Fitting a nanobody to a small Paenibacillus protein

A phenylalanine on a beta strand sat at the centre of the binding site, its aromatic ring close to an isoleucine, a proline and a rim of acidic residues. It belonged to our target, a DUF2642 domain-containing protein from Paenibacillus.

The target sequence was: MTLHSKLLQAKDDWRLVTIQTDEGDRLTGLVEDLTRWTVTLRHAEGIRFVPIAGIVRASALRQLGDG

The starting binder was a 126-residue nanobody: QVQLVESGGGLVQAGDSLRLSCAASGRTFSRYAMGWFRQALGKEREFVAVISWDGDATYYTDSVKGRFTISRDNAKNTVYLQMNSLKPEDTAVYYCARLGSSAYKVVNSSSSYDYWGQGTQVTVSS

Computed backbone of the complex, before any changes:
């Protein structure tokens, strides 16, 4: 599954994602929006724009009810 | 250094539209997300809208969604705020700001922004 497809599925399923960036950040939140180039991540501290090209790894967290 | 200059503010009636512009100096404009904030008399500065460096992503505070549109023209080093269906509650000084150098900062927090314009007054009468 491509990175973009993984993020789109997490957005549609309302799953938390953890994103590791090329600057060494580890960000956890909900995918508020997803464009061709950018993830808008709803983080506990607020909204972040994360360029998809800067994502080293992304994982969707398993949730209760496993959907 | 970067200088940001807002323009387009004024006195309008409720229901009117107004377009703000923000001209940025420097040759690195296209590398940075840009935001609009506003401050009403006696209140704290609040986030309004932000646009990513290439214009691909936008985000708005809830009270302006559907009425305001942020856009940018990187060839002109300019960011815009189109404000439709203005309400008296939109009365404020509007500030253009540049998001700091990290691409992963919280975009709706004023502490994430490293350069600010001097502001332009928008007054909406009922």
């Amino acid at each position: 599954m491509t990175l973009h497809s993984k993020l789109l599925q997490a957005k549609d399923d309302w799953r938390l994602v953890t994103i590791q960036t090329d600057e060494g950040d580890r960000l956890t939140g909900l995918v508020e929006d997803l464009t061709r180039w950018t993830v808008t991540l709803r983080h506990a501290e607020g909204i972040r724009f994360v360029p998809i090209a800067g994502i080293v790894r992304a994982s969707a967290l398993r949730q209760l009810g496993d959907g | 250094q970067v200088q940001l200059v807002e323009s387009g503010g004024g006195l309008v009636q409720a229901g009117d539209s107004l377009r703000l512009s923000c001209a940025a100096s420097g040759r690195t404009f296209s590398r940075y997300a840009m935001g609009w904030f506003r401050q009403a008399l006696g209140k704290e500065r609040e986030f309004v809208a932000v646009i990513s460096w290439d214009g691909d992503a936008t985000y708005y505070t809830d009270s302006v969604k559907g009425r305001f549109t942020i856009s940018r023209d990187n060839a002109k080093n300019t960011v815009y705020l189109q404000m439709n269906s203005l309400k008296p509650e939109d009365t404020a000084v509007y500030y253009c700001a540049r998001l700091g150098s990290s691409a992963y900062k919280v975009v709706n927090s004023s502490s994430s922004y490293d350069y600010w314009g001097q502001g332009t007054q928008v007054t909406v009468s009922s």

All structures and binding effects here were computed from models of the complex, and none was measured. Numbering runs sequentially along each chain, without an antibody scheme.

In the starting model, the binder's CDR2 loop covered the target's Phe49, while CDR3 paired its backbone with the strand at target Ile47. Each mutant was built on the best design so far, the baseline, and its mutations were kept only if it did better.

The first mutant put histidine in place of both Thr58 and Tyr59, and glycine in place of Asn108, and predicted binding fell sharply. In CDR2, Tyr59 had hydrogen-bonded to the target's Arg42 and rested against its Glu32, Ile47 and Phe49, whereas histidine reached only Ile47. In CDR3, glycine gave up Asn108's hydrogen bond to the target's Ile47 backbone. Either loss could have mattered.

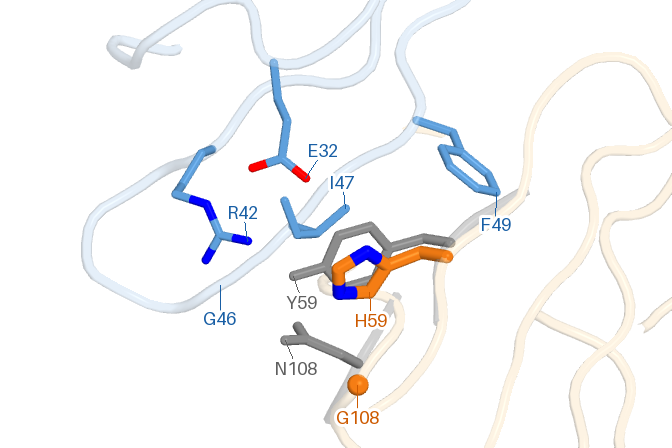
Histidine in place of Tyr59 and glycine in place of Asn108, with old side chains gray, new ones orange and target residues, including Arg42 and Ile47, blue. Throughout, dashed lines are the polar contacts of just the one model drawn; only those that persist from model to model count as bonds in the text.

Swapping in proline for Ala103 and glycine for Lys105 left an about equally good binder in the models. Both CDR3 positions only grazed the target before and after, so there was probably little to lose.

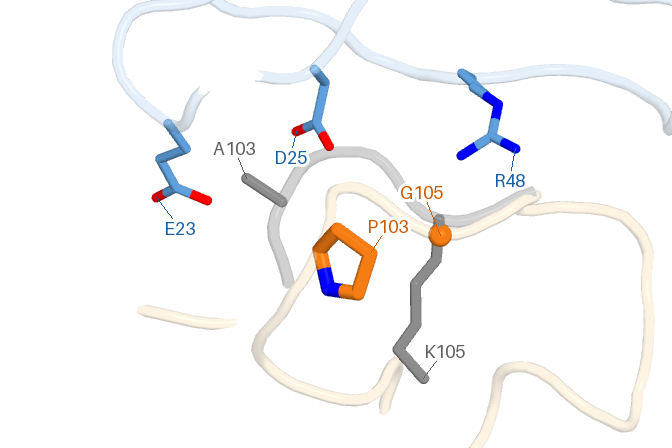
Proline in place of Ala103 and glycine in place of Lys105 near target Glu23, Asp25 and Arg48, with the old binder overlaid on the new pose.

In our screen, tyrosine in place of Trp53 and lysine in place of Tyr104 were predicted to leave binding roughly unchanged. Position 53 let go of the target's Pro51, and position 104 traded broad packing and hydrogen bonds for contact with target Asp25. A new salt bridge between binder Lys65 and target Glu32 may have compensated.

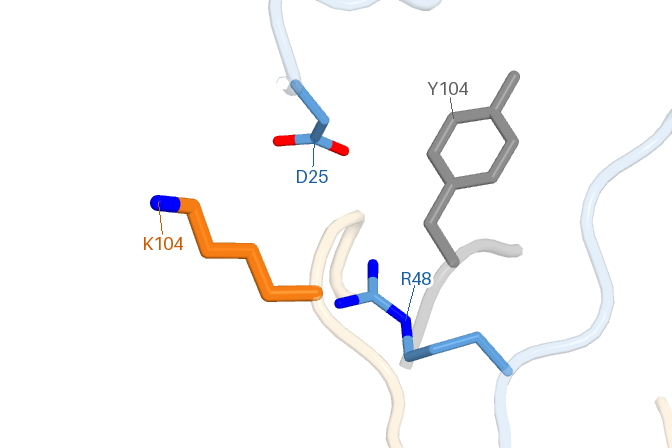
Lysine in place of Tyr104 near target Asp25 and Arg48, with the old binder overlaid on the new pose.

For threonine in place of Asp56, proline in place of Ala103 and leucine in place of Asn108, the computed call was steeply down. In CDR2, Asp56 had hydrogen-bonded to the target's Thr35 and Thr38, whose hydroxyls suit a carboxylate. The mutant could not be placed reliably on the target, so its contacts were unknown.

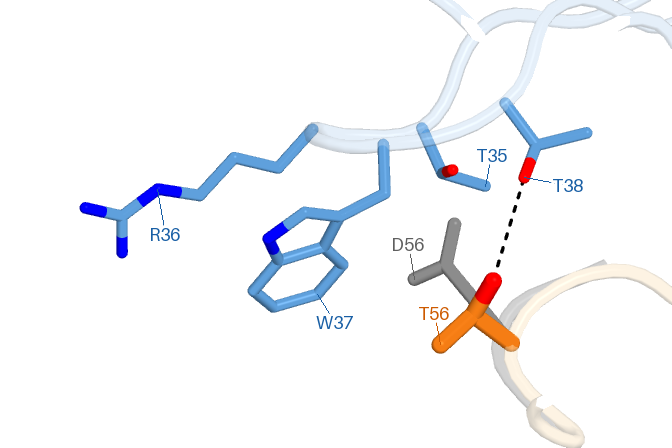
Threonine in place of Asp56, with target Thr35, Trp37 and Thr38.

Putting serine in place of Thr28, valine in place of Ala33 and proline in place of Ala103 made a stronger predicted binder, which became the baseline. In CDR1, valine reached the target's Phe49, which alanine had not, and binder Trp53 joined it there. Binder Tyr104 shifted from the target's Asp22 and Glu23 to its Asp25 and Leu27. Ser28 stayed clear and Pro103 made only glancing contact, so better burial of the phenylalanine seemed the likeliest explanation, though valine was never tested alone.

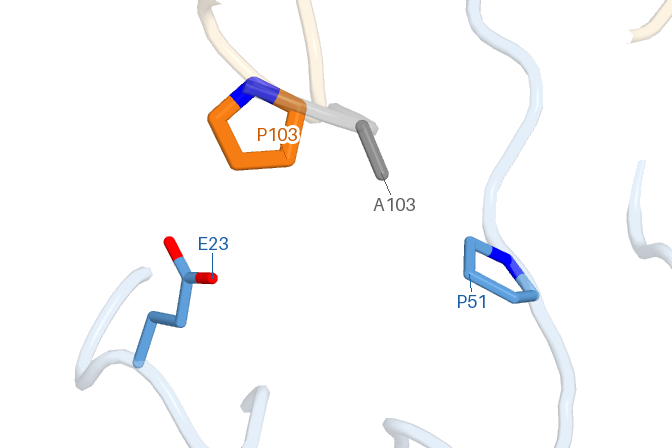
Proline in place of Ala103, with target Glu23 and Pro51.

Glycine in place of Asp56, proline in place of Thr58 and leucine in place of Tyr104 were predicted to weaken binding. Glycine lost the hydrogen bonds to the target's threonines, and proline lost a faint touch on its Phe49. Leucine kept the backbone hydrogen bond with target Arg48 but no longer reached Thr21 or Pro51.

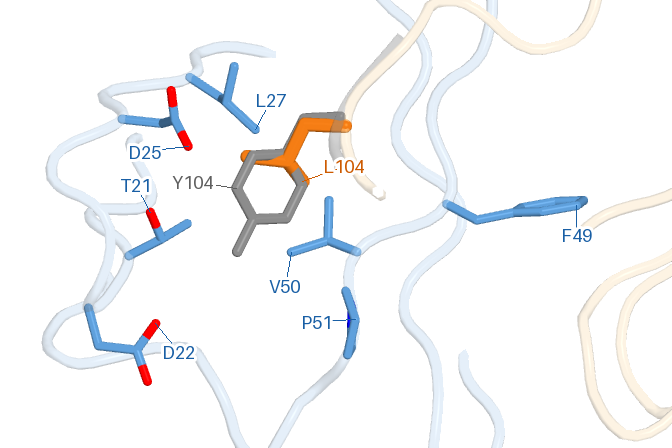
Leucine in place of Tyr104, with target Thr21, Asp25, Leu27, Val50 and Pro51.

With valine in place of Ser52 and leucine in place of Asn108, predicted binding was far down. Valine lay against the target's Phe49 as serine had. Leucine still touched target Ile47, but a hydrocarbon side chain cannot hydrogen-bond to a backbone, which suggested that asparagine's amide mattered.

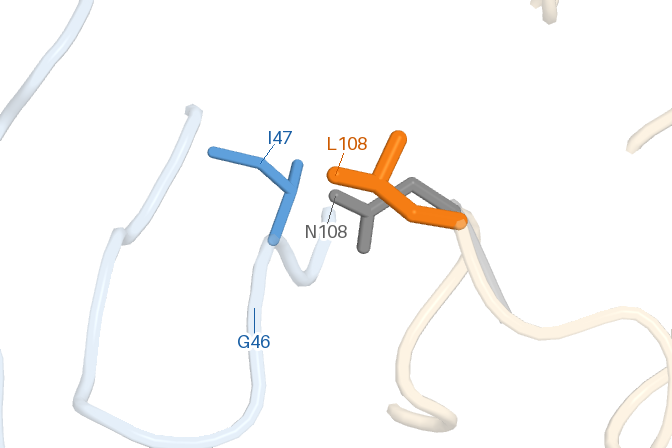
Leucine in place of Asn108, with target Gly46 and Ile47.

Swapping in leucine for Ser52 and alanine for Val107 gave a weaker modelled binder. Alanine preserved the backbone pairing but lost valine's packing against the target's Ile47 and Phe49. Leucine added contact with target Thr38, while binder Trp53 came off the phenylalanine. Thinner hydrophobic cover may have been the cost.

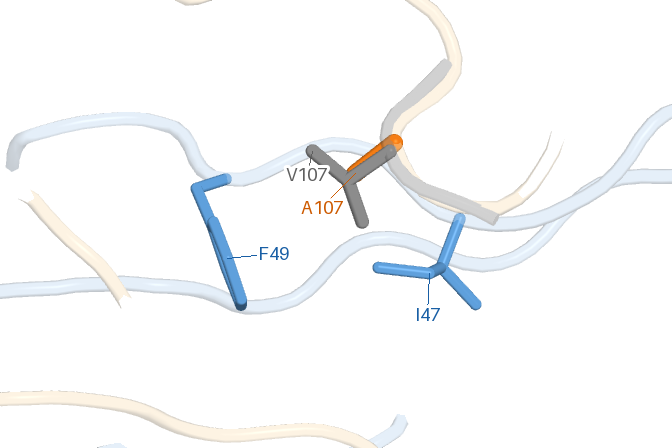
Alanine in place of Val107, with target Ile47 and Phe49.

In the screen, proline in place of Val33, valine in place of Ala57 and tyrosine in place of Asn108 were predicted to weaken binding greatly. Val33 and Ala57 had both met the target's Phe49, and Asn108 had held its backbone. No dependable arrangement of the complex emerged, leaving the cause unresolved.

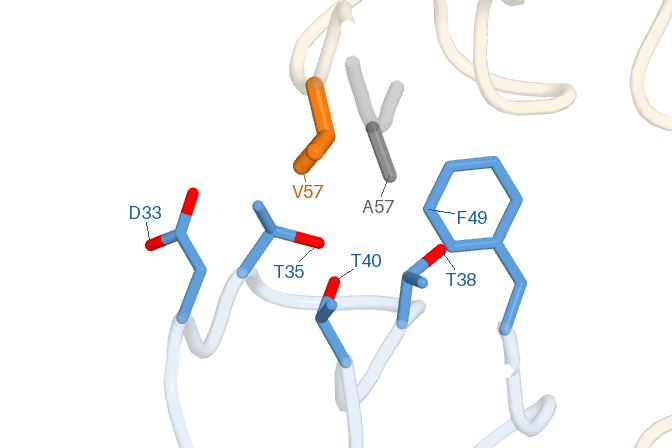
Valine in place of Ala57, with target Thr38, Thr40 and Phe49.

For alanine in place of Asp54 and tyrosine in place of Ser102, predicted binding was up, and this mutant became the baseline. Neither original residue had made lasting contact, nor did the alanine. The new CDR3 tyrosine lay against the target's Glu23 and Asp25 and hydrogen-bonded to the latter, while binder Tyr104 regained its bond to target Asp22. A long ring tipped with a hydroxyl plausibly suited this acidic rim, although removing the binder's negative charge at position 54 could also have helped.

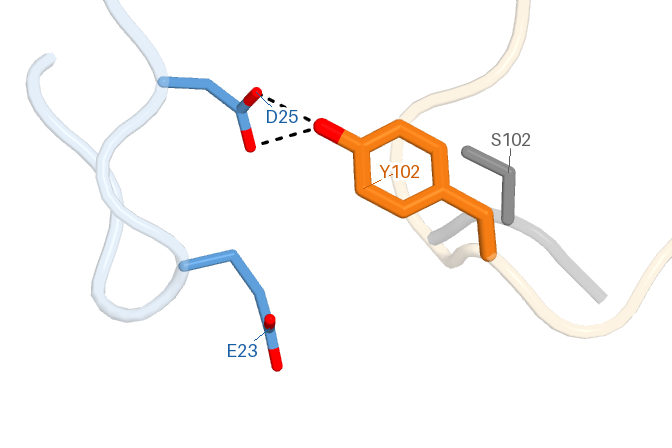
Tyrosine in place of Ser102, with target Glu23 and Asp25.

Putting serine in place of Arg31 and proline in place of Ser101 left the binder about as good in the predictions. Neither the CDR1 position nor the CDR3 position engaged the target before or after.

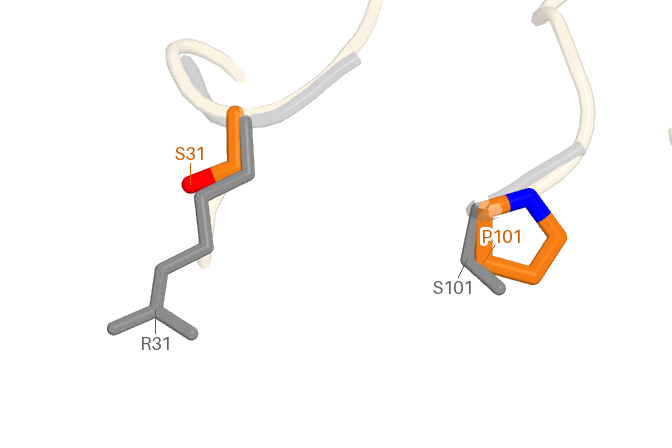
Serine in place of Arg31 and proline in place of Ser101, with no target residue near enough to draw.

Proline in place of Ser101, glycine in place of Lys105 and glutamate in place of Asp114 were predicted to make little difference. Of these CDR3 positions, only 105 brushed the target, at Ile47 and Arg48, and glycine did likewise.

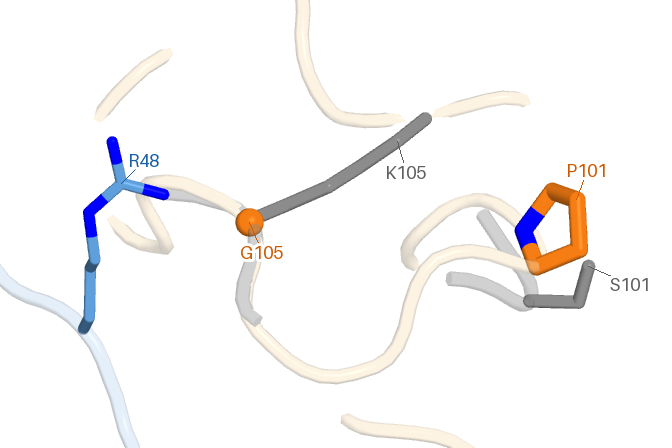
Glycine in place of Lys105 and proline in place of Ser101, with target Arg48.

For tyrosine in place of Asp56 and phenylalanine in place of both Tyr59 and Tyr102, the computed call was a large drop. The mutant had no trustworthy placement to inspect. It did lack the groups that had bonded to the target's threonines and Asp25, as well as the hydroxyl of Tyr59, so lost polar contacts were a reasonable suspicion.

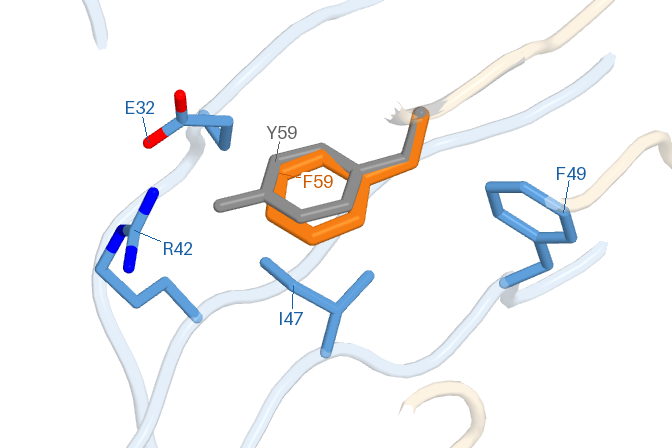
Phenylalanine in place of Tyr59 near target Glu32, Arg42, Ile47 and Phe49, with the mutant overlaid on the earlier pose.

Swapping in glutamine for Val50, lysine for Tyr59 and leucine for Pro103 produced a much weaker predicted binder. Where tyrosine had packed against target Glu32, lysine formed a salt bridge, but it also brought positive charge near the target's Arg42. Glutamine replaced a hydrophobic neighbour of target Phe49 with a polar one, while position 103 remained marginal. Repulsion, poorer packing or both may have outweighed the bridge.

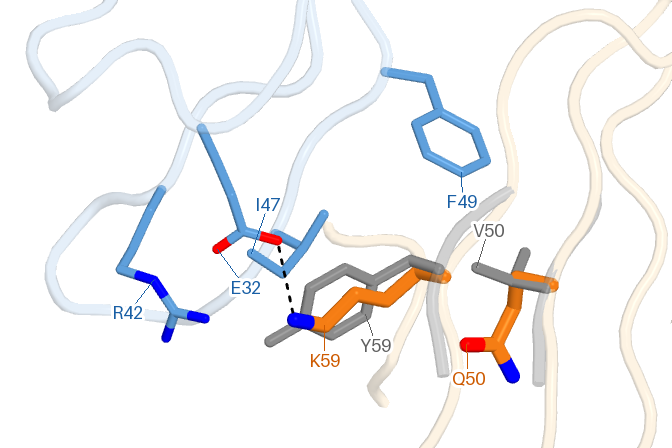
Lysine in place of Tyr59 and glutamine in place of Val50, with target Glu32, Arg42, Ile47 and Phe49.

Glutamate in place of Ser52 and methionine in place of Tyr104 were predicted to weaken binding. Glutamate kept serine's contact with target Phe49 but set a charge beside the ring. Methionine retained only the backbone bond with target Arg48, and binder Tyr102 lost its hydrogen bond to target Asp25, so both loops may have suffered.

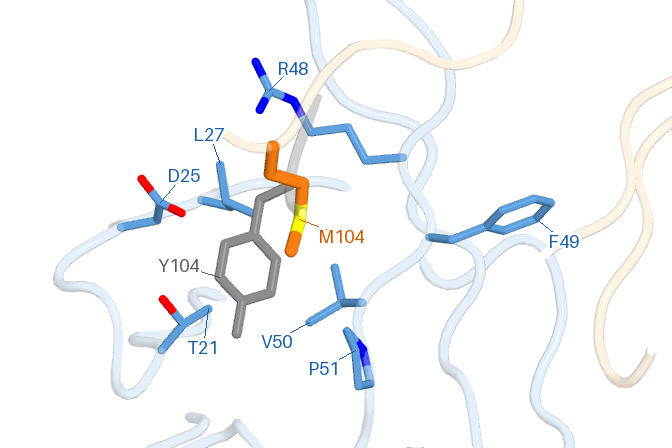
Methionine in place of Tyr104, with target Thr21, Leu27, Arg48, Val50 and Pro51.

With serine in place of Arg31 and glutamate in place of Asp114, predicted binding was essentially flat. Old and new residues alike made no stable contact with the target.

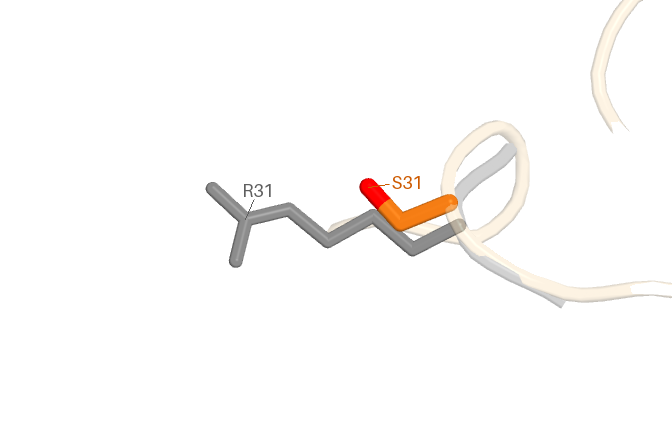
Serine in place of Arg31, with no target residue near enough to draw.

The best design carried Ser28, Val33, Ala54, Tyr102 and Pro103, and was predicted to bind better than the start, with a confidently modelled interface. Its sequence was: QVQLVESGGGLVQAGDSLRLSCAASGRSFSRYVMGWFRQALGKEREFVAVISWAGDATYYTDSVKGRFTISRDNAKNTVYLQMNSLKPEDTAVYYCARLGSYPYKVVNSSSSYDYWGQGTQVTVSS

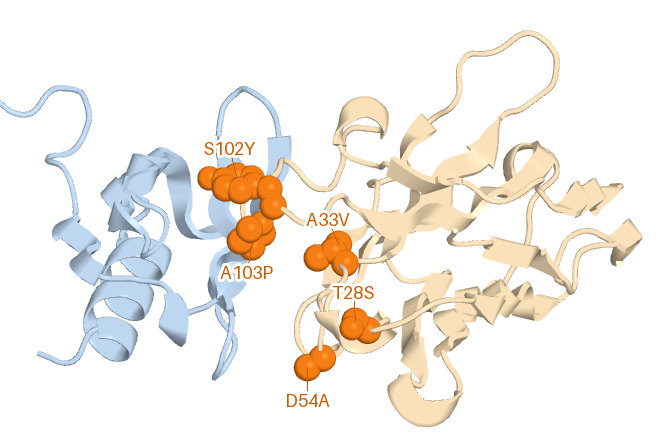
The final complex, with the target pale blue, the binder pale orange and side chains that differ from the start as orange spheres.

The predictions favored a snug, mostly hydrophobic collar around the target's Phe49, built from binder Val33, Val50, Trp53, Ala57 and Val107, with a small serine at position 52. Around it they favored polar anchors: Asp56 for the target's threonines, Asn108 and the Val107 backbone for its strand, and tyrosines at 102 and 104 for its acidic rim, although one mutant tolerated lysine at 104. Binder Tyr59 supplied a ring against target Glu32 and Ile47.

The models argued most strongly against replacing the binder's Asn108 or Tyr59, and also against losing Asp56, enlarging Ser52, trimming Val107 or making Val50 polar. Because mutations always came in groups, each of these preferences remained an inference.